Student: The target is a thioredoxin-like protein from Dielma fastidiosa: MKKFKLIQLNGDVCAGCAQNLPVVRQVLANRDDCDFVEIGELEEIAKIVRRYGLTHLPALVLLGNNEFIGEVHGYQPEEILAVWLDAKIEQFNRQGERA

The starting binder is a nanobody, numbered sequentially along its chain: QVQLQESGGGLVQAGGSLRLSCAASGSGFYITAMGWYRQAPGKEREFVAGINLVGDTDYADSVKGRFTISRDNAKNTVYLQMNSLKPEDTAVYYCAVNAGNRLRRPLNLESTYNYWGQGTQVTVSS

Backbone model:
Amino acid sequence: MKKFKLIQLNGDVCAGCAQNLPVVRQVLANRDDCDFVEIGELEEIAKIVRRYGLTHLPALVLLGNNEFIGEVHGYQPEEILAVWLDAKIEQFNRQGERA
Amino acid sequence: QVQLQESGGGLVQAGGSLRLSCAASGSGFYITAMGWYRQAPGKEREFVAGINLVGDTDYADSVKGRFTISRDNAKNTVYLQMNSLKPEDTAVYYCAVNAGNRLRRPLNLESTYNYWGQGTQVTVSS
């Protein structure tokens, strides 16, 4: 189990969320520290919403050591998603080093 | 687009029970809130009960302790268990849902719900 996990919320809940899949695969192709999981079952999504206190259903959720560290709404192009992911992972790793 | 199909209405004696069901079908968005409204002849439509995706519930004061709302997320179905029915409960009961991504809308506002069923008649005889 890798330190980071990117969760994509699929199914009827997010028009265009399935369009993120090829982008996510390209962004994750050059790293080995992040698992990828797709979730489409409403009850599993409800558990995520309750656990992390979300107010809106995101397209992507990013966890570090099972802690919520970021979310993405709607479709994002590859360059934007890659920069976002790098920044979140770098920020989380720096905070862990200082603790 | 979401379509709603209510069932479970009918005629029942005062003190009796009924269970209403409403199945949501279609494509697009998750059903993040589900609720029941009712309208008696000559009256405005009123809120009965609501439930959201995370399990929060709300009830009209007139039904608290007698009615229970629940949902089955795998079936996109909401239920209203109605116990200790009174003649004042006689009305057309409407299922309503929010199909969208906002999770914590006020459950007792009509503006929370963007899709409505055709209604099912509940008649409570004395």

How does it sit?

Tutor: All structures and binding outcomes here are predictions from modelled complexes, not measurements. In the binder's CDR1, Y30 lies against target V13, L42, I45 and L57 and hydrogen-bonds to the backbone of target N10. In CDR2, L53 and V54 rest on a target helix, at L42/A46 and V49/R50 respectively, while framework N73 hydrogen-bonds to target E43. CDR3 follows a target loop: N101 and L103 pair their backbones with target L57 and T55, R102 touches H56, and the L103 side chain nestles among V49 and L54 through L57.

We compare each mutant with the reference, the best design so far. Edits always name binder residues.

Student: Comment on whether V54→I favours or disfavours binding.

Tutor: It is predicted to do neither. Isoleucine meets target V49 and R50 just as valine does, so its extra carbon seems to add little. The starting design remains the reference.

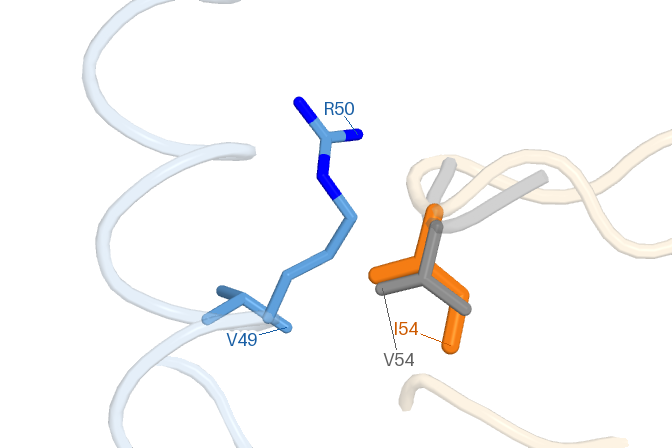
V54→I beside target V49 and R50, with the old side chain gray, the new one orange and target residues blue. In every panel, a dashed line is a polar contact in that particular model; the discussion ignores those that don't recur across predictions.

Student: Does L103→F bring about stronger binding?

Tutor: No, predicted binding weakens, and the mutant has no reliable placement on the target. Leucine fits between target V49 and the L54–L57 loop. Phenylalanine is also hydrophobic, but its rigid ring may be too bulky there. We keep leucine.

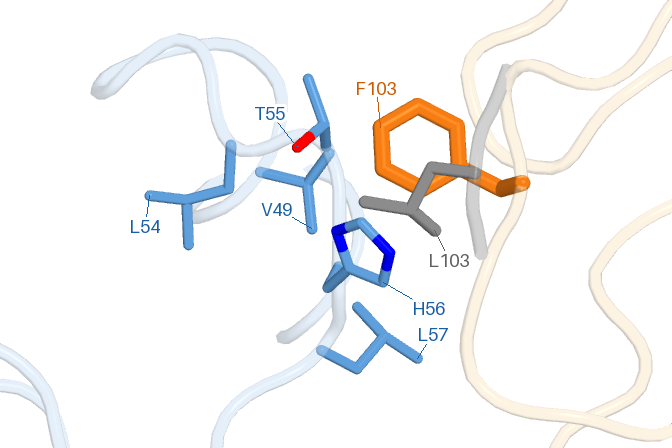
L103→F with target V49, L54, T55, H56 and L57.

Student: Briefly: F29→R/N101→E/R102→Q/R104→N and binding?

Tutor: Predicted binding improves, and this becomes the reference. F29 only grazes target D12 and V13, whereas R29 lies against G11 and D12 and hydrogen-bonds to the G40 backbone. E101 preserves the backbone pairing with target L57, Q102 still touches H56, and N104 stays peripheral near T55. The added CDR1 contacts may help, as may a less positive CDR3, but no edit can be credited alone.

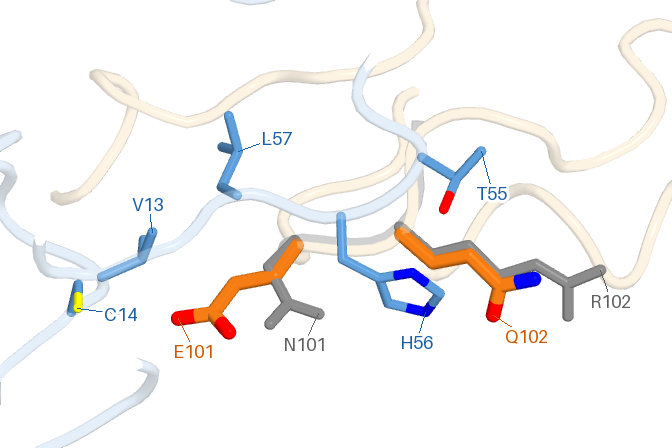
N101→E and R102→Q with target V13, C14, T55, H56 and L57.

Student: Should I prioritize R29→Y/I31→Q/L53→K/V54→I?

Tutor: No, predicted binding falls, with no dependable pose to inspect. The mutant gives up the arginine that bonds to target G40 and puts a charge where L53 covers hydrophobic L42 and A46. Either could hurt. I31 only skims target L42, and V54→I is neutral in the starting design, making those weaker suspects.

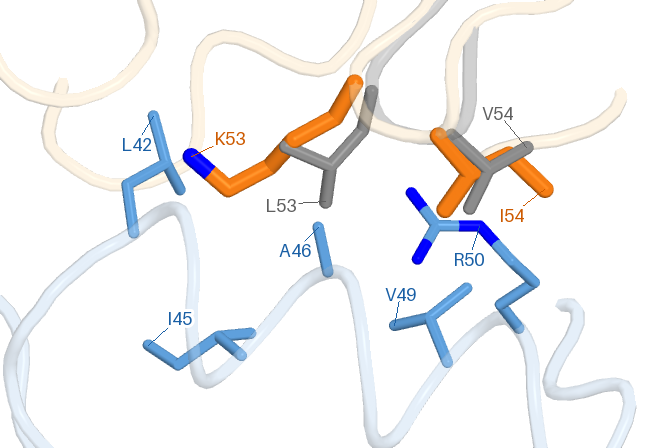
V54→I and L53→K, overlaid on the reference pose, with target L42, I45, A46, V49 and R50.

Student: How does G28→L/Y30→L/G100→A/L103→R affect binding?

Tutor: It strongly disfavours binding in the prediction, and the pose is uncertain. Arginine brings charge to the largely hydrophobic site around target V49 and L57. Leucine at 30 lacks the hydroxyl tyrosine offers to the target's N10–G11 backbone. Replacing the glycines, which have little target contact, could also constrain the loops. These effects cannot be separated.

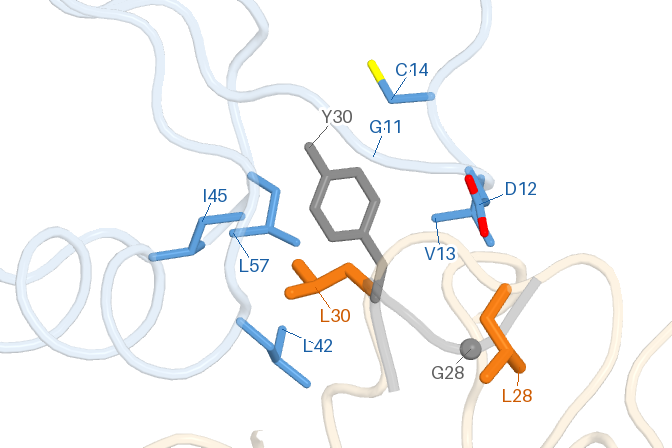
Y30→L and G28→L, overlaid on the reference pose, with target G11, D12, V13, C14, L42, I45 and L57.

Student: Does Y30→Q give stronger binding than the reference?

Tutor: No, binding is expected to weaken. Tyrosine bonds to the backbone of target N10 and G11 and also rests on V13, I45 and L57. Glutamine retains only contact with G11. It apparently replaces neither the hydrogen bonds nor the hydrophobic contact, so Y30 stays.

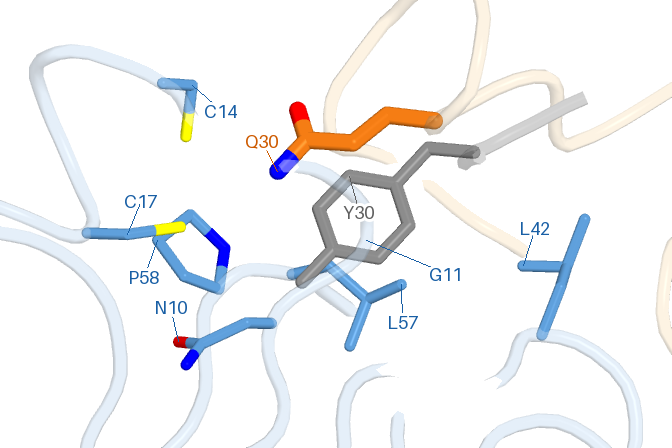
Y30→Q with target N10, G11, C14, C17, L42, L57 and P58.

Student: In brief, S27→R/G28→S/Y30→K/L103→R?

Tutor: Predicted binding is badly impaired, and no convincing pose emerges. The edits alter the CDR1 stretch beside target D12, replace the tyrosine reaching N10 and G11, and again put arginine by target V49 and L57. Sharing L103→R with another poor mutant makes that edit a suspect, without establishing what each CDR1 edit does.

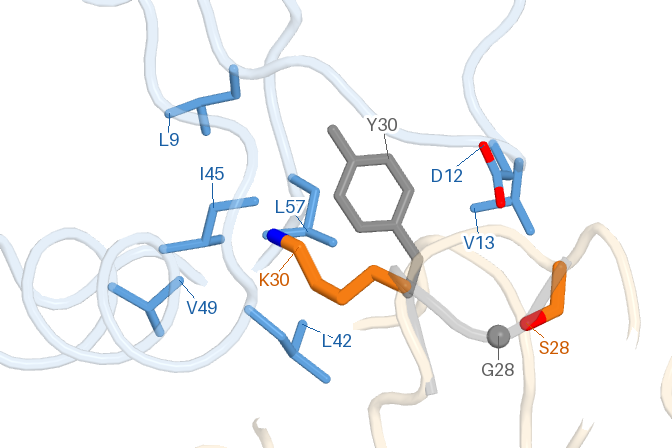
Y30→K and G28→S, overlaid on the reference pose, with target L9, D12, V13, L42, I45, V49 and L57.

Student: Is I31→V/G100→K/L103→E worth prioritizing?

Tutor: No, predicted binding falls steeply, and the placement is unreliable. I31 and G100 only brush target L42 and L57 respectively, whereas L103 is well embedded. Burying glutamate there would cost its favourable interactions with water. That is a plausible cause, though the other edits may contribute.

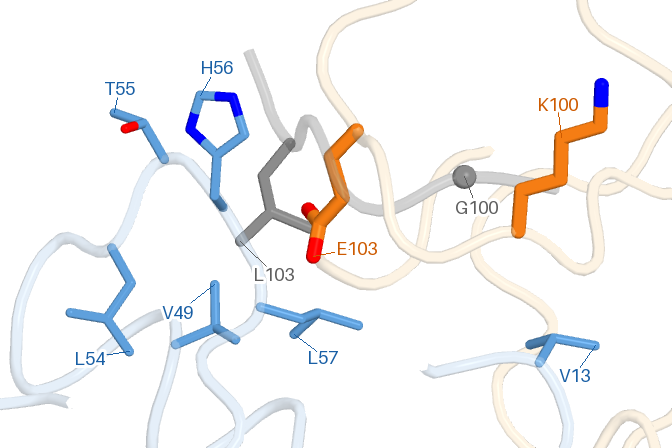
L103→E and G100→K with target V13, V49, L54, T55, H56 and L57.

Student: Does L103→D alone favour or disfavour binding?

Tutor: It is predicted to disfavour binding strongly, again without a trustworthy pose. This time the position is isolated. Aspartate branches like leucine but is shorter and charged, a poor match for target V49 and L57. Together with the phenylalanine result, this suggests the site needs both hydrophobicity and a suitable shape.

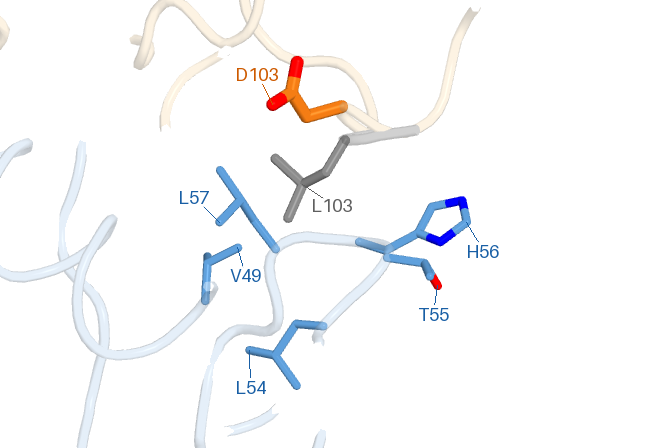
L103→D, overlaid on the reference pose, with target V49, L54, T55, H56 and L57.

Student: Does S27→I strengthen binding?

Tutor: No, predicted binding roughly matches the reference. Serine touches target D12, while isoleucine has no consistent target contact. That peripheral touch seems dispensable, but with nothing gained we keep serine.

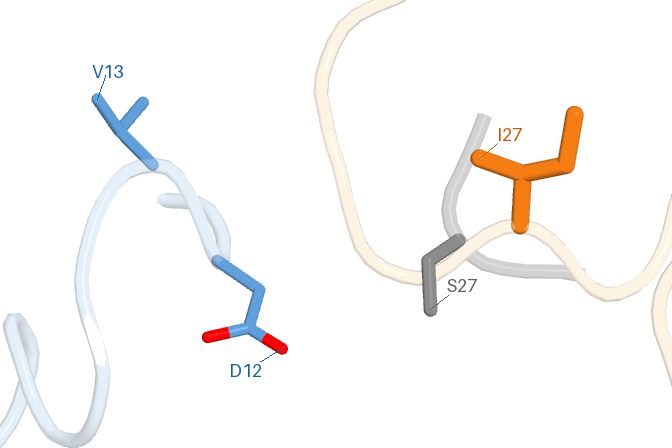
S27→I with target D12 and V13.

Student: Briefly: G26→Y and binding?

Tutor: No appreciable effect is predicted. Glycine makes no lasting contact, and tyrosine reaches target D12. A ring against an exposed aspartate probably earns little, so an added contact need not mean a better design. The reference stands.

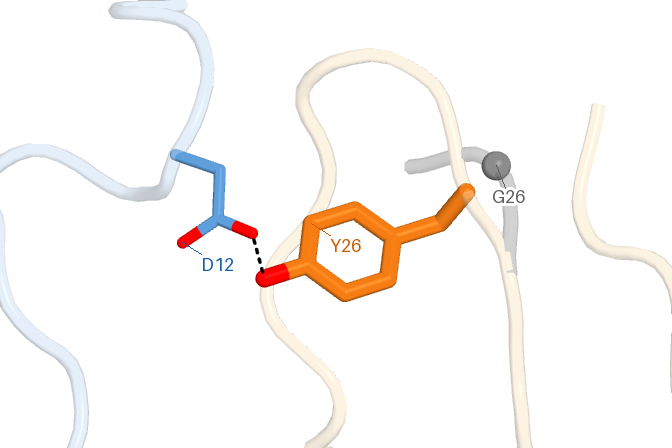
G26→Y with target D12.

Student: Should I put Y30→L/T32→F/V54→F/Q102→R high on my list?

Tutor: No, predicted binding drops sharply, and the model cannot place the mutant with confidence. The tyrosine hydroxyl by target N10 and G11 is gone. Large rings replace small side chains near target L57 and V49/R50, where they could crowd the interface, and arginine returns beside H56. The blame cannot be assigned to any one edit.

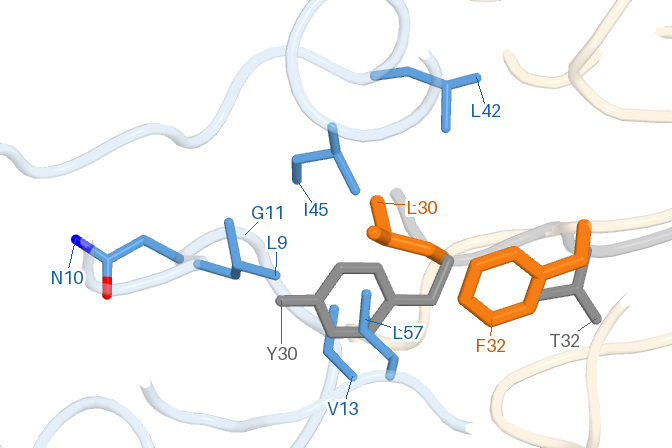
Y30→L and T32→F with target L9, N10, G11, V13, L42, I45 and L57.

Student: Comment on Y30→K by itself.

Tutor: It favours binding in the prediction and becomes the reference. Lysine gives up tyrosine's bonds to the target's N10 and G11 backbone, but still touches G11 and L57. Its own backbone bonds to target D12, and its side chain to the G40 backbone. Binder R29 also gains a salt bridge with D12.

Lysine's long carbon stem and terminal amine may supply the packing and reach that glutamine lacks. The earlier poor mutant containing Y30→K shows how companion edits can conceal a useful one.

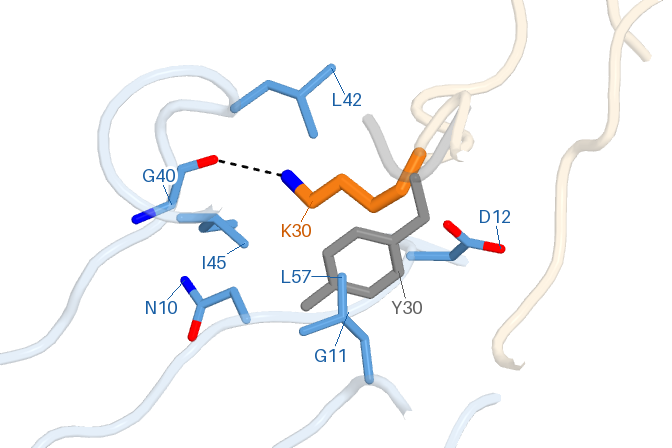
Y30→K with target N10, G11, D12, G40, L42, I45 and L57.

Student: Does A33→I/N52→S/V54→I bring about stronger binding?

Tutor: Yes, stronger binding is predicted, and all these edits are carried forward. I54 keeps valine's contacts with target V49 and R50 and extends to A46. Positions 33 and 52 have no consistent target contact before or after, but might influence loop shape.

CDR1 contacts shift too: R29 bonds to the backbone of target L57, and K30 touches N10 and pairs backbones with G11. Both give up some contact with D12, and binder E101 loses its packing against L57. Since V54→I alone is neutral in the starting design, the gain may depend on its neighbours or on the other edits.

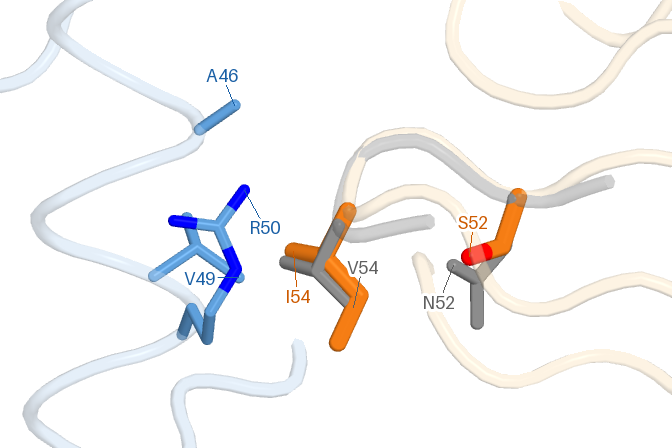
V54→I and N52→S with target A46, V49 and R50.

Student: In short, S27→A/E101→D/L103→I/N104→D?

Tutor: Predicted binding is greatly impaired, though the edited positions explain little. A27 remains marginal, D101 still pairs with target L57, I103 keeps leucine's contacts, and D104 still touches T55. Elsewhere, binder T32 gains contact with target L57, but G28 loses its backbone pairing with V13, R29 its bond to L57, and K30 its contact with N10. Subtle CDR3 changes may unsettle CDR1. The reference is unchanged.

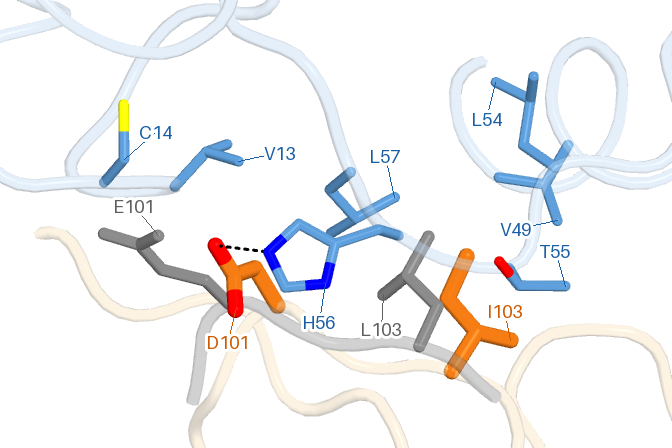
L103→I and E101→D with target V13, C14, V49, L54, T55, H56 and L57.

Student: Should L53→Q be a priority?

Tutor: No, predicted binding falls a long way, leaving no credible pose. Leucine covers target L42 and A46 on the helix. Glutamine is similar in size, but its amide probably finds no hydrogen-bond partner on that nonpolar patch. This also fits the poor result of the mutant containing L53→K.

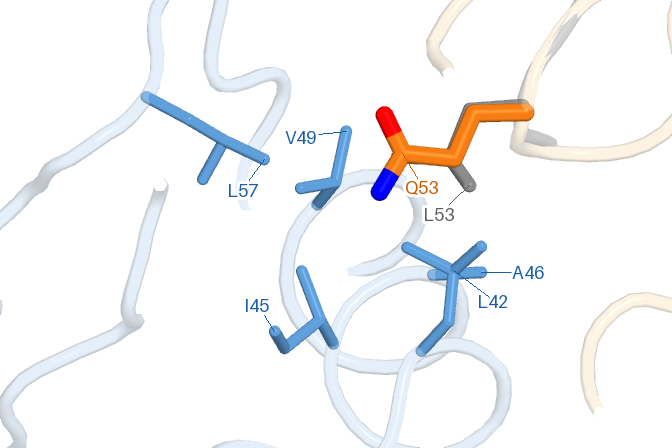
L53→Q, overlaid on the reference pose, with target L42, I45, A46, V49 and L57.

Student: Does I31→V favour or disfavour binding?

Tutor: It is predicted to favour binding and becomes the reference. Both side chains only graze target L42, so direct contact does not explain the gain. Neighbouring K30 acquires a hydrogen bond to the target's D12 backbone and loses contact with L42, suggesting that the smaller residue lets CDR1 settle differently.

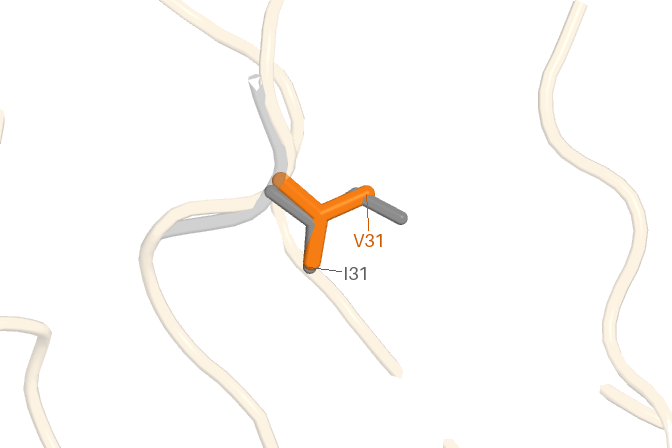
I31→V, with no target residue close enough to be drawn.

Student: Which design is best overall?

Tutor: That last mutant, which carries F29→R/Y30→K/I31→V/A33→I/N52→S/V54→I/N101→E/R102→Q/R104→N. It has a confidently modelled interface and far better predicted binding than the start.

Its sequence is: QVQLQESGGGLVQAGGSLRLSCAASGSGRKVTIMGWYRQAPGKEREFVAGISLIGDTDYADSVKGRFTISRDNAKNTVYLQMNSLKPEDTAVYYCAVNAGEQLNRPLNLESTYNYWGQGTQVTVSS

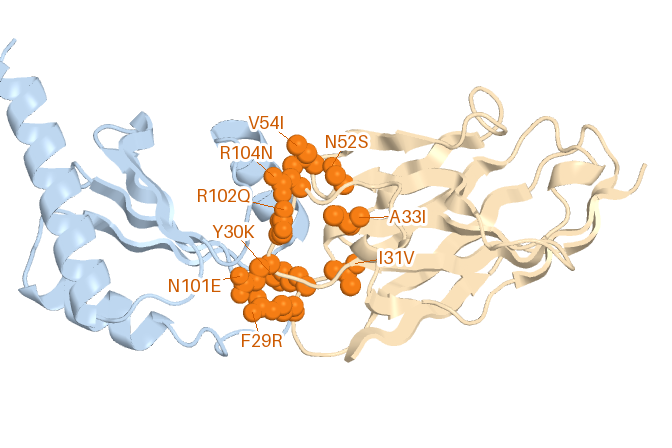
The whole final complex, with the target pale blue, the binder pale orange and side chains that differ from the start as orange spheres.

Student: What does this target want from a binder?

Tutor: The predictions favour hydrophobic side chains along the target helix: leucine at binder 53 against L42 and A46, and valine or isoleucine at 54 against V49 and R50. Framework N73 adds a hydrogen bond to target E43.

In CDR3, they favour leucine at 103, fitted between target V49 and the T55–L57 loop, with the backbones of binder 101 and 103 paired to that loop. In CDR1, they favour lysine at 30, reaching the backbone of target D12 and G40, with valine at 31 beside it. Binder G28 pairs with target V13, while positions 26 and 27 seem to offer little.

Avoid glutamine at 30 or 53, and aspartate or phenylalanine at 103, each of which lowers predicted binding alone. Other charged residues at 53 or 103, and even isoleucine at 103, are suspect, though that evidence comes only from combined edits.